# Designing a minibinder for dihydroneopterin aldolase

The target is dihydroneopterin aldolase from Alphaproteobacteria.

Target sequence: MKTGNALRISEIPHSGIHFEEMTVSLRDHVLSAMIGIHDHEQLAEQRIRVNLELSRLCPVTDHEPERNTFGIDSLADLVEAIVGEGHTNLVESLAEKIAACCLDIPLSKSVRVRVEKLDIIEDAASVGIEIERRNEMEMTQ

Starting binder: MSDIREKLREFFGEEPLDEELRALAKNEDDSLALFVDFKNGNKVMVRSRGGKPPTFERLIELAEEVRDEDNLEVEVEVEDE

Predicted complex (target, then binder):
Amino acid sequence: MKTGNALRISEIPHSGIHFEEMTVSLRDHVLSAMIGIHDHEQLAEQRIRVNLELSRLCPVTDHEPERNTFGIDSLADLVEAIVGEGHTNLVESLAEKIAACCLDIPLSKSVRVRVEKLDIIEDAASVGIEIERRNEMEMTQ
Amino acid sequence: MSDIREKLREFFGEEPLDEELRALAKNEDDSLALFVDFKNGNKVMVRSRGGKPPTFERLIELAEEVRDEDNLEVEVEVEDE
């Protein structure tokens, strides 16, 4: 026991809890977004497709209820809310904001965000950006 | 032909938005990639994990080289020079 680390052991749950890394994915979530800044032209709705892979540390105990499935509806709601804020000017800003919001979810370790626009180029199925962001890695969580 | 350049600029903007969007500013493990998935199945991706960010010019160069090939997927990682 170190003097600088006089931990109170009684505050640590006395159980066989360990953590597993779980991935929650949102796949091919298509939505309409008002993207772009027009000088004197109308803003146009554009179809975008979002894919997320969120890695989280999930506490797992013997035979306890599985809270292993983070609801995919929660990720979809998060994306919908961000797009609905009306500040979606550029795809890079959107992707970064989605990543930041995902990483604020407790126990989140990392996130991969893929945002693509469909049908922008005649012979391309999509054009997009993919980012990967991580929380500062902490063994304490 | 040259329309791919204009379309990419319309989607991504004319230049890197600002320094807060650079993958370099956060962590060594962070990455940022730009990609094109072609309808014929070909794919290109320019990924940066540090150093310089990917650029539209590099994406366009790869896309023009790949668009007419068969079954080609190319991923290039940006080198810091």

All structures and binding outcomes described here are computed, and none has been measured.

## The first strand and its neighbors

What happens when D37I puts isoleucine on the binder's first strand? Predicted binding stays about the same, and the starting design remains the running best. The aspartate forms a salt bridge with target R114 but sits near the negative E116. Isoleucine drops both interactions, which may offset each other, and keeps the backbone hydrogen bonds to target A125 and S126.

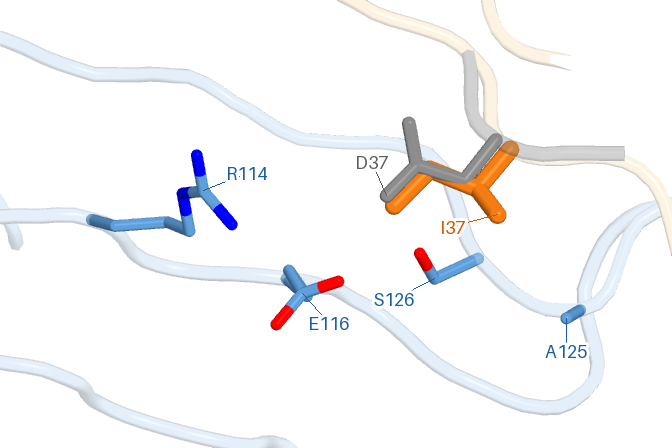
D37I, with the old side chain gray, the new one orange, and target R114, E116, A125 and S126 blue. Throughout, dashed lines are the polar contacts of just the one model drawn; the text follows the consensus of the predictions, so the two can differ.

How does L8M fare in the first helix? Computed binding is essentially unchanged, so the swap is left behind. Leucine rests against target I121 and V127, while methionine only grazes I120 and V127. The position seems to tolerate another nonpolar side chain of similar size.

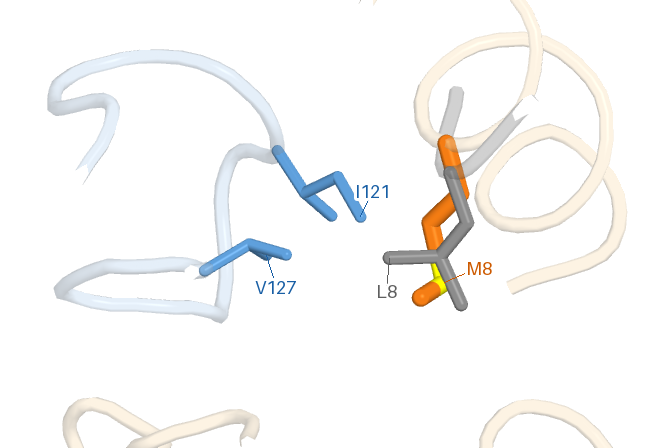
L8M beside target I121 and V127.

What about E28P/D37I/R67Q, spanning a loop, the first strand and the third helix? This is a poorer predicted binder. Position 28 makes no lasting contact either way, and I37 behaves as before, but glutamine gives up the salt bridge from binder R67 to target D123. The first helix also loses some packing, so no single swap can be blamed.

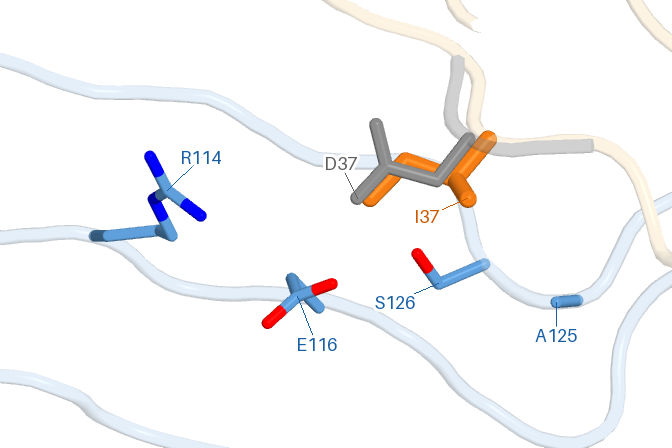
D37I with target R114, E116, A125 and S126.

Does R47H, on the second strand, change anything? Computed binding goes down. Arginine pairs with target E130, whereas the shorter, mostly neutral histidine finds no steady partner. Other contacts shift too, but the missing salt bridge is the likeliest cause.

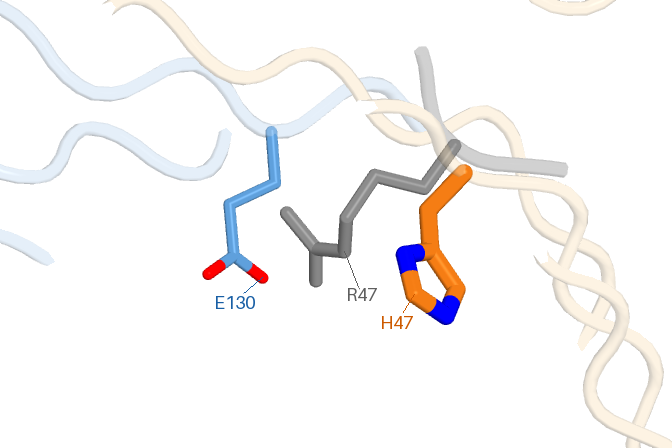
R47H near target E130.

How does K7R/L32H/L34A play out across the first helix and strand? The variant is predicted to bind more weakly. Both leucines lie against target I129. H32 trades that contact for target E92 while keeping I131, and A34 hardly reaches I129. Binder R7 keeps target I121 but loses I120. Thinner nonpolar cover over I129 is a plausible cost.

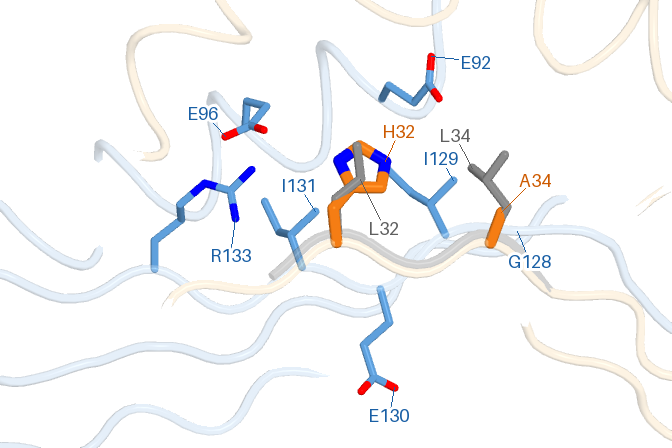
L32H and L34A among target residues including E92, I129 and I131.

What follows from A23L/F35Y/R67V, in the second helix, first strand and third helix? It is far less likely to bind, by the model, and has no reliable pose. In the running best, A23 has no steady contact, F35 lies across target R114, E116 and G128 to E130, and R67 pairs with target D123. Tyrosine's hydroxyl may fit badly, and valine cannot form a salt bridge, but this round cannot separate the effects.

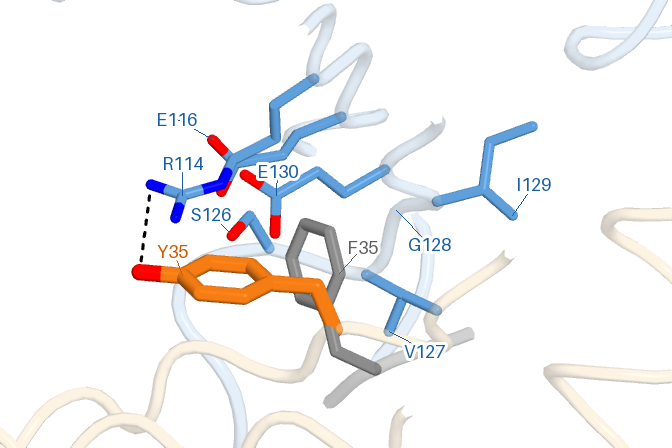
F35Y with target R114, E116 and S126 to E130.

What does the first-strand swap L32N do alone? Computed binding falls steeply. Leucine contacts target I129 and I131, while asparagine holds on to nothing and the binder adopts a different pose. Since the side chains are broadly similar in size, the result suggests that this patch needs a nonpolar partner.

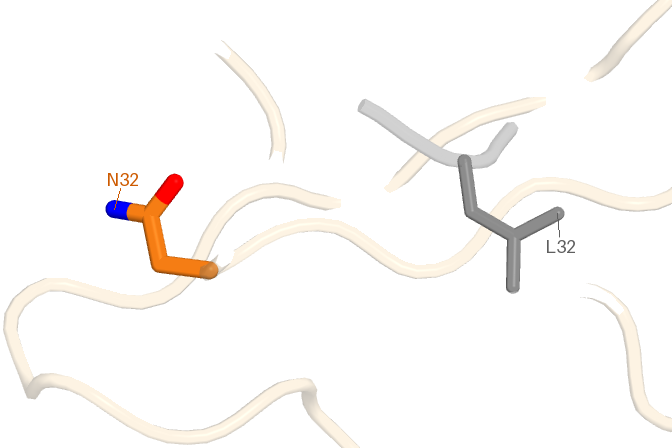
L32N, with the old binder laid onto the new pose.

Where does L8F/F38T/R47L lead, changing the first helix and the first and second strands? It gives a much poorer predicted binder, with no dependable placement. Beforehand, L8 meets target I121 and V127, F38 meets target D123 and A124, and R47 pairs with target E130. Losing that charge pair probably contributes, as with R47H, though the other swaps may add to the damage.

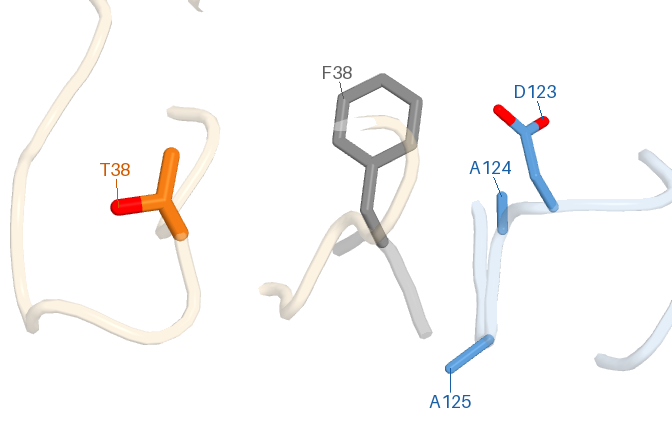
F38T laid onto the earlier design's pose, beside target D123, A124 and A125.

## The loops and nearby packing

What comes of D18E/D29G/D37I, in the second helix, a loop and the first strand? The design is predicted to bind more tightly and becomes the running best, with all three swaps carried forward. Position 18 has no steady contact before or after. G29 only brushes target R134, where aspartate had packed, and I37 again sheds the charge interactions with target R114 and E116.

Binder D30 gains a salt bridge to target R133, perhaps because the flexible glycine next door lets the loop settle differently. D37I alone is neutral, which suggests that another swap or the combination matters.

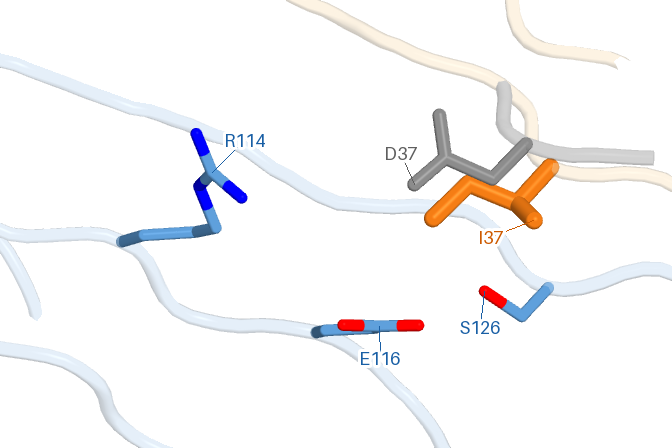
D37I alongside target R114, E116 and S126.

How does the loop after the first helix respond to G13P? Computed binding drops. Glycine lightly touches target I37, whereas proline leans on target L90. That added packing does not explain the loss, though proline may restrict a backbone shape the loop needs.

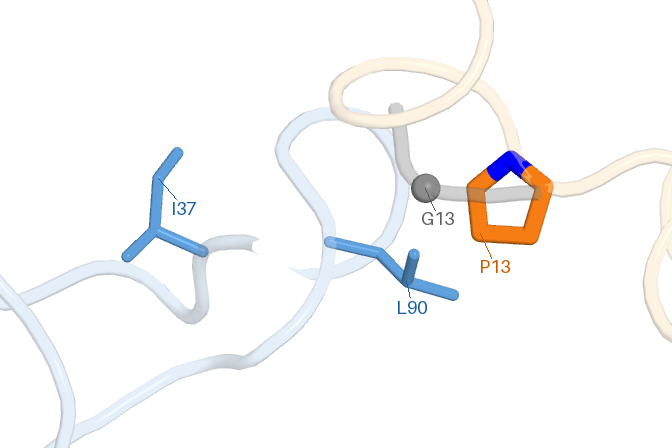
G13P with target I37 and L90.

What if F38A trims the end of the first strand? The model makes this design less likely to bind. F38 now only skims target A124, and alanine skims A124 and A125, so little changes locally. Elsewhere, binder F11 loses target V127 and G128, and binder L24 loses target E96. The ring may therefore help hold the binder in shape.

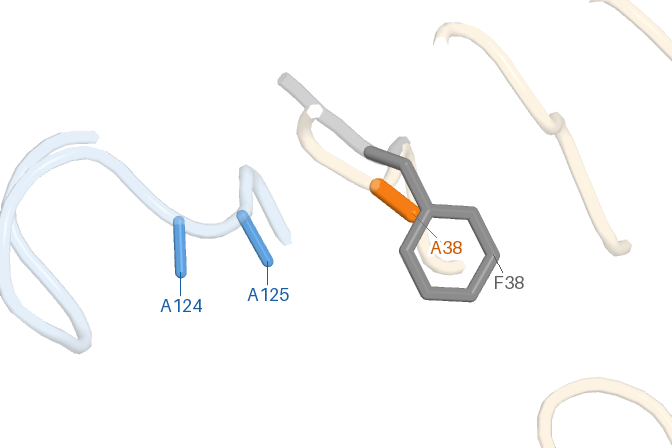
F38A next to target A124 and A125.

And with first-helix swaps added, as L8R/F11L/F38A? Predicted binding is far weaker, and no trustworthy pose emerges. In the running best, L8 touches target V127, and F11 nestles among target residues including I35, V91, K117 and V127. Putting a charge at a nonpolar contact and removing the F11 ring could both compound the cost of F38A.

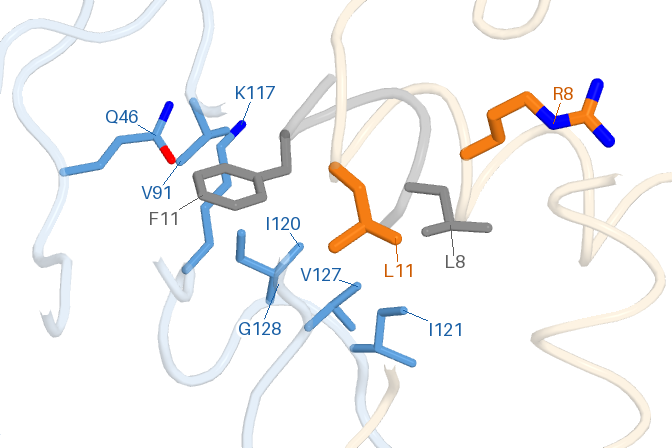
F11L and L8R among target residues including V91, K117, I121 and V127.

How does the first strand take L34A/F35I/F38Y? The result is a poorer predicted binder. A34 largely lets go of target I129. Binder I35 keeps the backbone hydrogen bond to target G128 but lacks the ring's reach to E116 and V127. Y38 sits more firmly on target A124, apparently too little to make up for the packing lost.

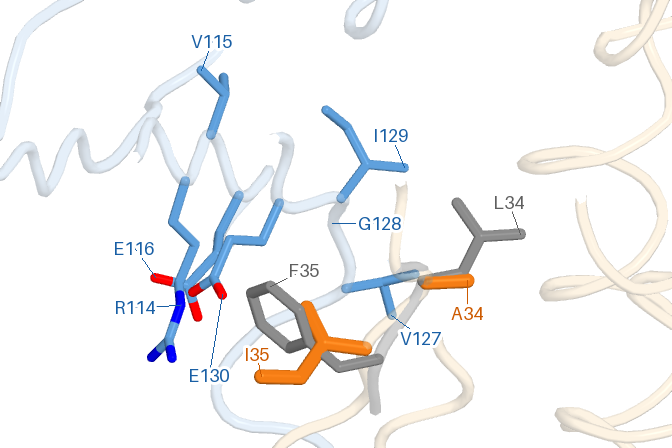
F35I and L34A with target R114 to E116 and V127 to E130.

What is the effect of K7N/L8D/L32I on the first helix and strand? Computed binding declines. N7 gains contact with target I121, and I32 keeps target I129 while adding I131. D8, however, scarcely reaches target V127, which leucine covers. A charge at this nonpolar spot is the leading suspect, although it is not tested alone.

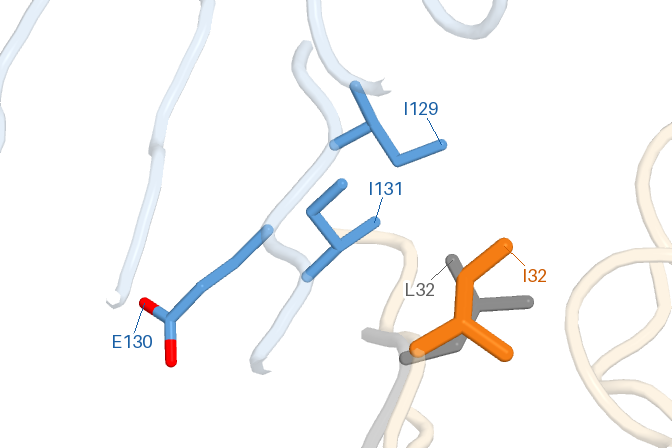
L32I beside target I129, E130 and I131.

What happens when K39E reverses a charge in the loop after the first strand? The variant is predicted to bind more weakly. Lysine lies against target A124, while glutamate lies against D123 and A125. Bringing an acid close to the target's acidic E122 and D123 is probably unfavorable.

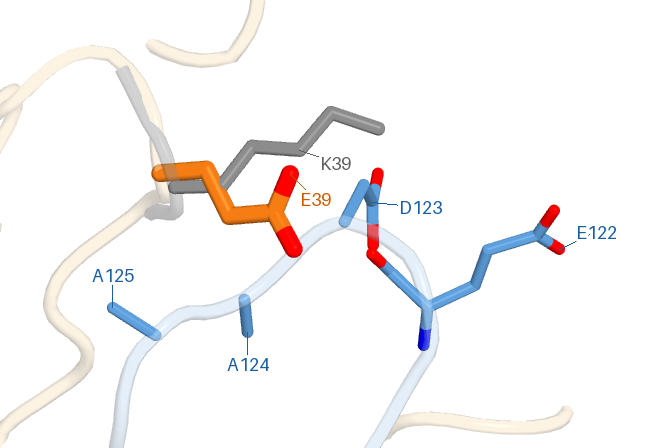
K39E with target E122 to A125.

How does E14S fare in the loop after the first helix? Computed binding goes up, and the swap joins the running best. Glutamate grazes target I37, while serine grazes target H38 and D39. Binder K7 also gains packing against target A124, A125 and V127. Removing a negative charge near target D39 may let the helix seat better, since serine's own contacts look too light to explain the gain.

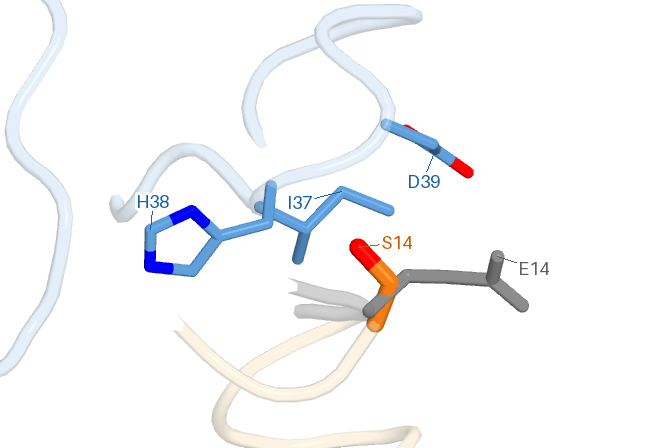
E14S near target I37, H38 and D39.

## The pocket facing the first helix

What does F11V/L32V/R67Q do to the first helix, first strand and third helix? By the model, binding becomes less likely. F11 fills a broad target pocket that includes I35, Q46, I48, V91 and V115, whereas valine reaches only K117, I120 and V127. V32 retains target I129, and R67 by now has no steady contact to lose, so suspicion falls on position 11.

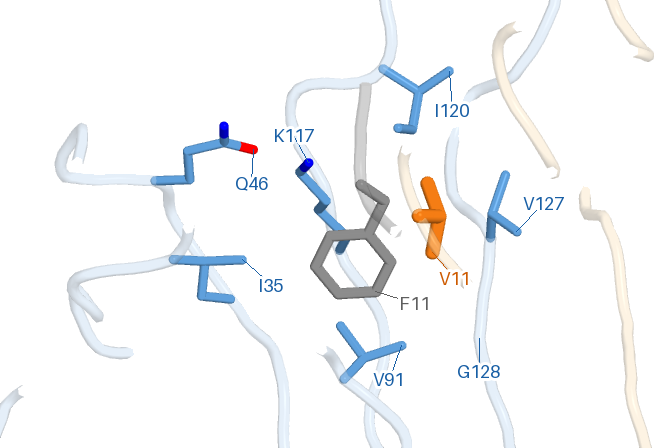
F11V among target residues including I35, Q46, V91 and V127.

How about F11I/L32H/M45E, in the first helix and the first and second strands? Predicted binding drops sharply, leaving no credible pose to inspect. The round removes the ring from the pocket, replaces the leucine on target I129 with a polar residue, and puts an acid where methionine touches target E130. Any of these could contribute.

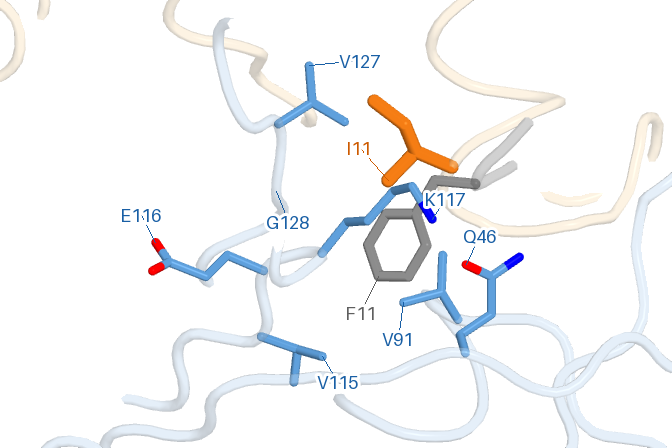
F11I laid onto the earlier design's pose, with target residues including Q46, V91 and V115.

What does F11V do by itself? It makes a poorer predicted binder. Valine contacts target V91, K117, I120 and V127 and adds a backbone hydrogen bond to V91, but loses much of the pocket, including I35, Q46, I48 and V115. Binder K7 also loses its salt bridge to target D119. Valine seems too small to stand in for the ring.

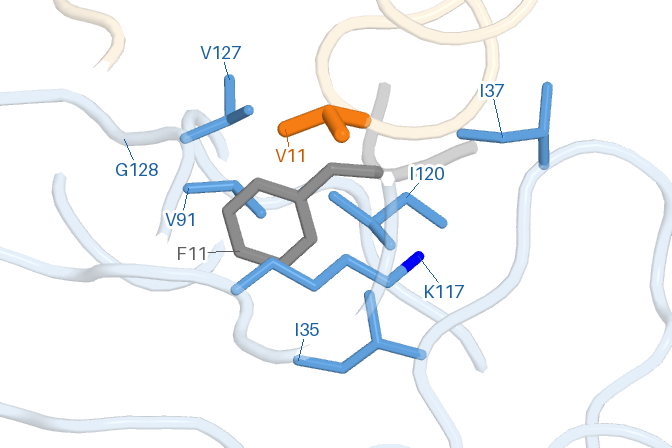
F11V with target residues including I35, V91, K117 and I120.

## What this target wants

The best design overall carries E14S/D18E/D29G/D37I and is predicted to bind more tightly than the start.

Final sequence: MSDIREKLREFFGSEPLEEELRALAKNEGDSLALFVIFKNGNKVMVRSRGGKPPTFERLIELAEEVRDEDNLEVEVEVEDE

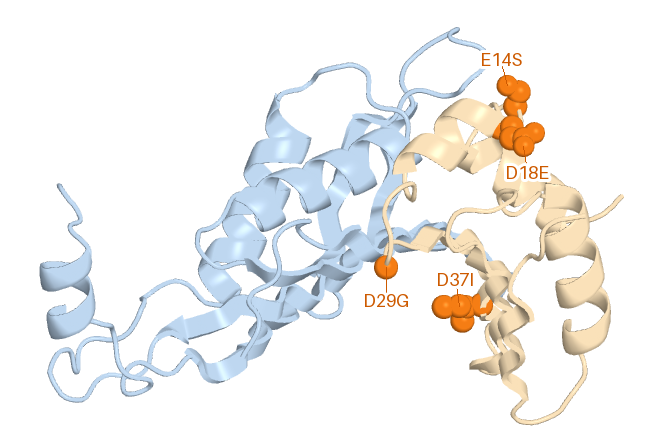
The final complex, with the target pale blue, the binder pale orange and the changed side chains as orange spheres.

The predictions favor a binder strand that pairs with the target's, through backbone hydrogen bonds from binder positions 31, 33, 35 and 37 to target E132, E130, G128 and S126. Around it, single swaps support a large aromatic residue at binder position 11, a nonpolar one at 32 against target I129, arginine at 47 opposite target E130, and a bulky residue at 38. Combined swaps suggest, less firmly, keeping binder L34, F35 and a medium nonpolar side chain at 8.

In the binder's loops, the predictions prefer glycine to proline at 13, serine to glutamate at 14, and lysine to glutamate at 39. Binder E18, G29 and I37 are supported only as a group. The modelled results argue against shrinking the pocket-filling ring, placing polar groups on the target's nonpolar strand residues, and setting acids beside its acidic loops.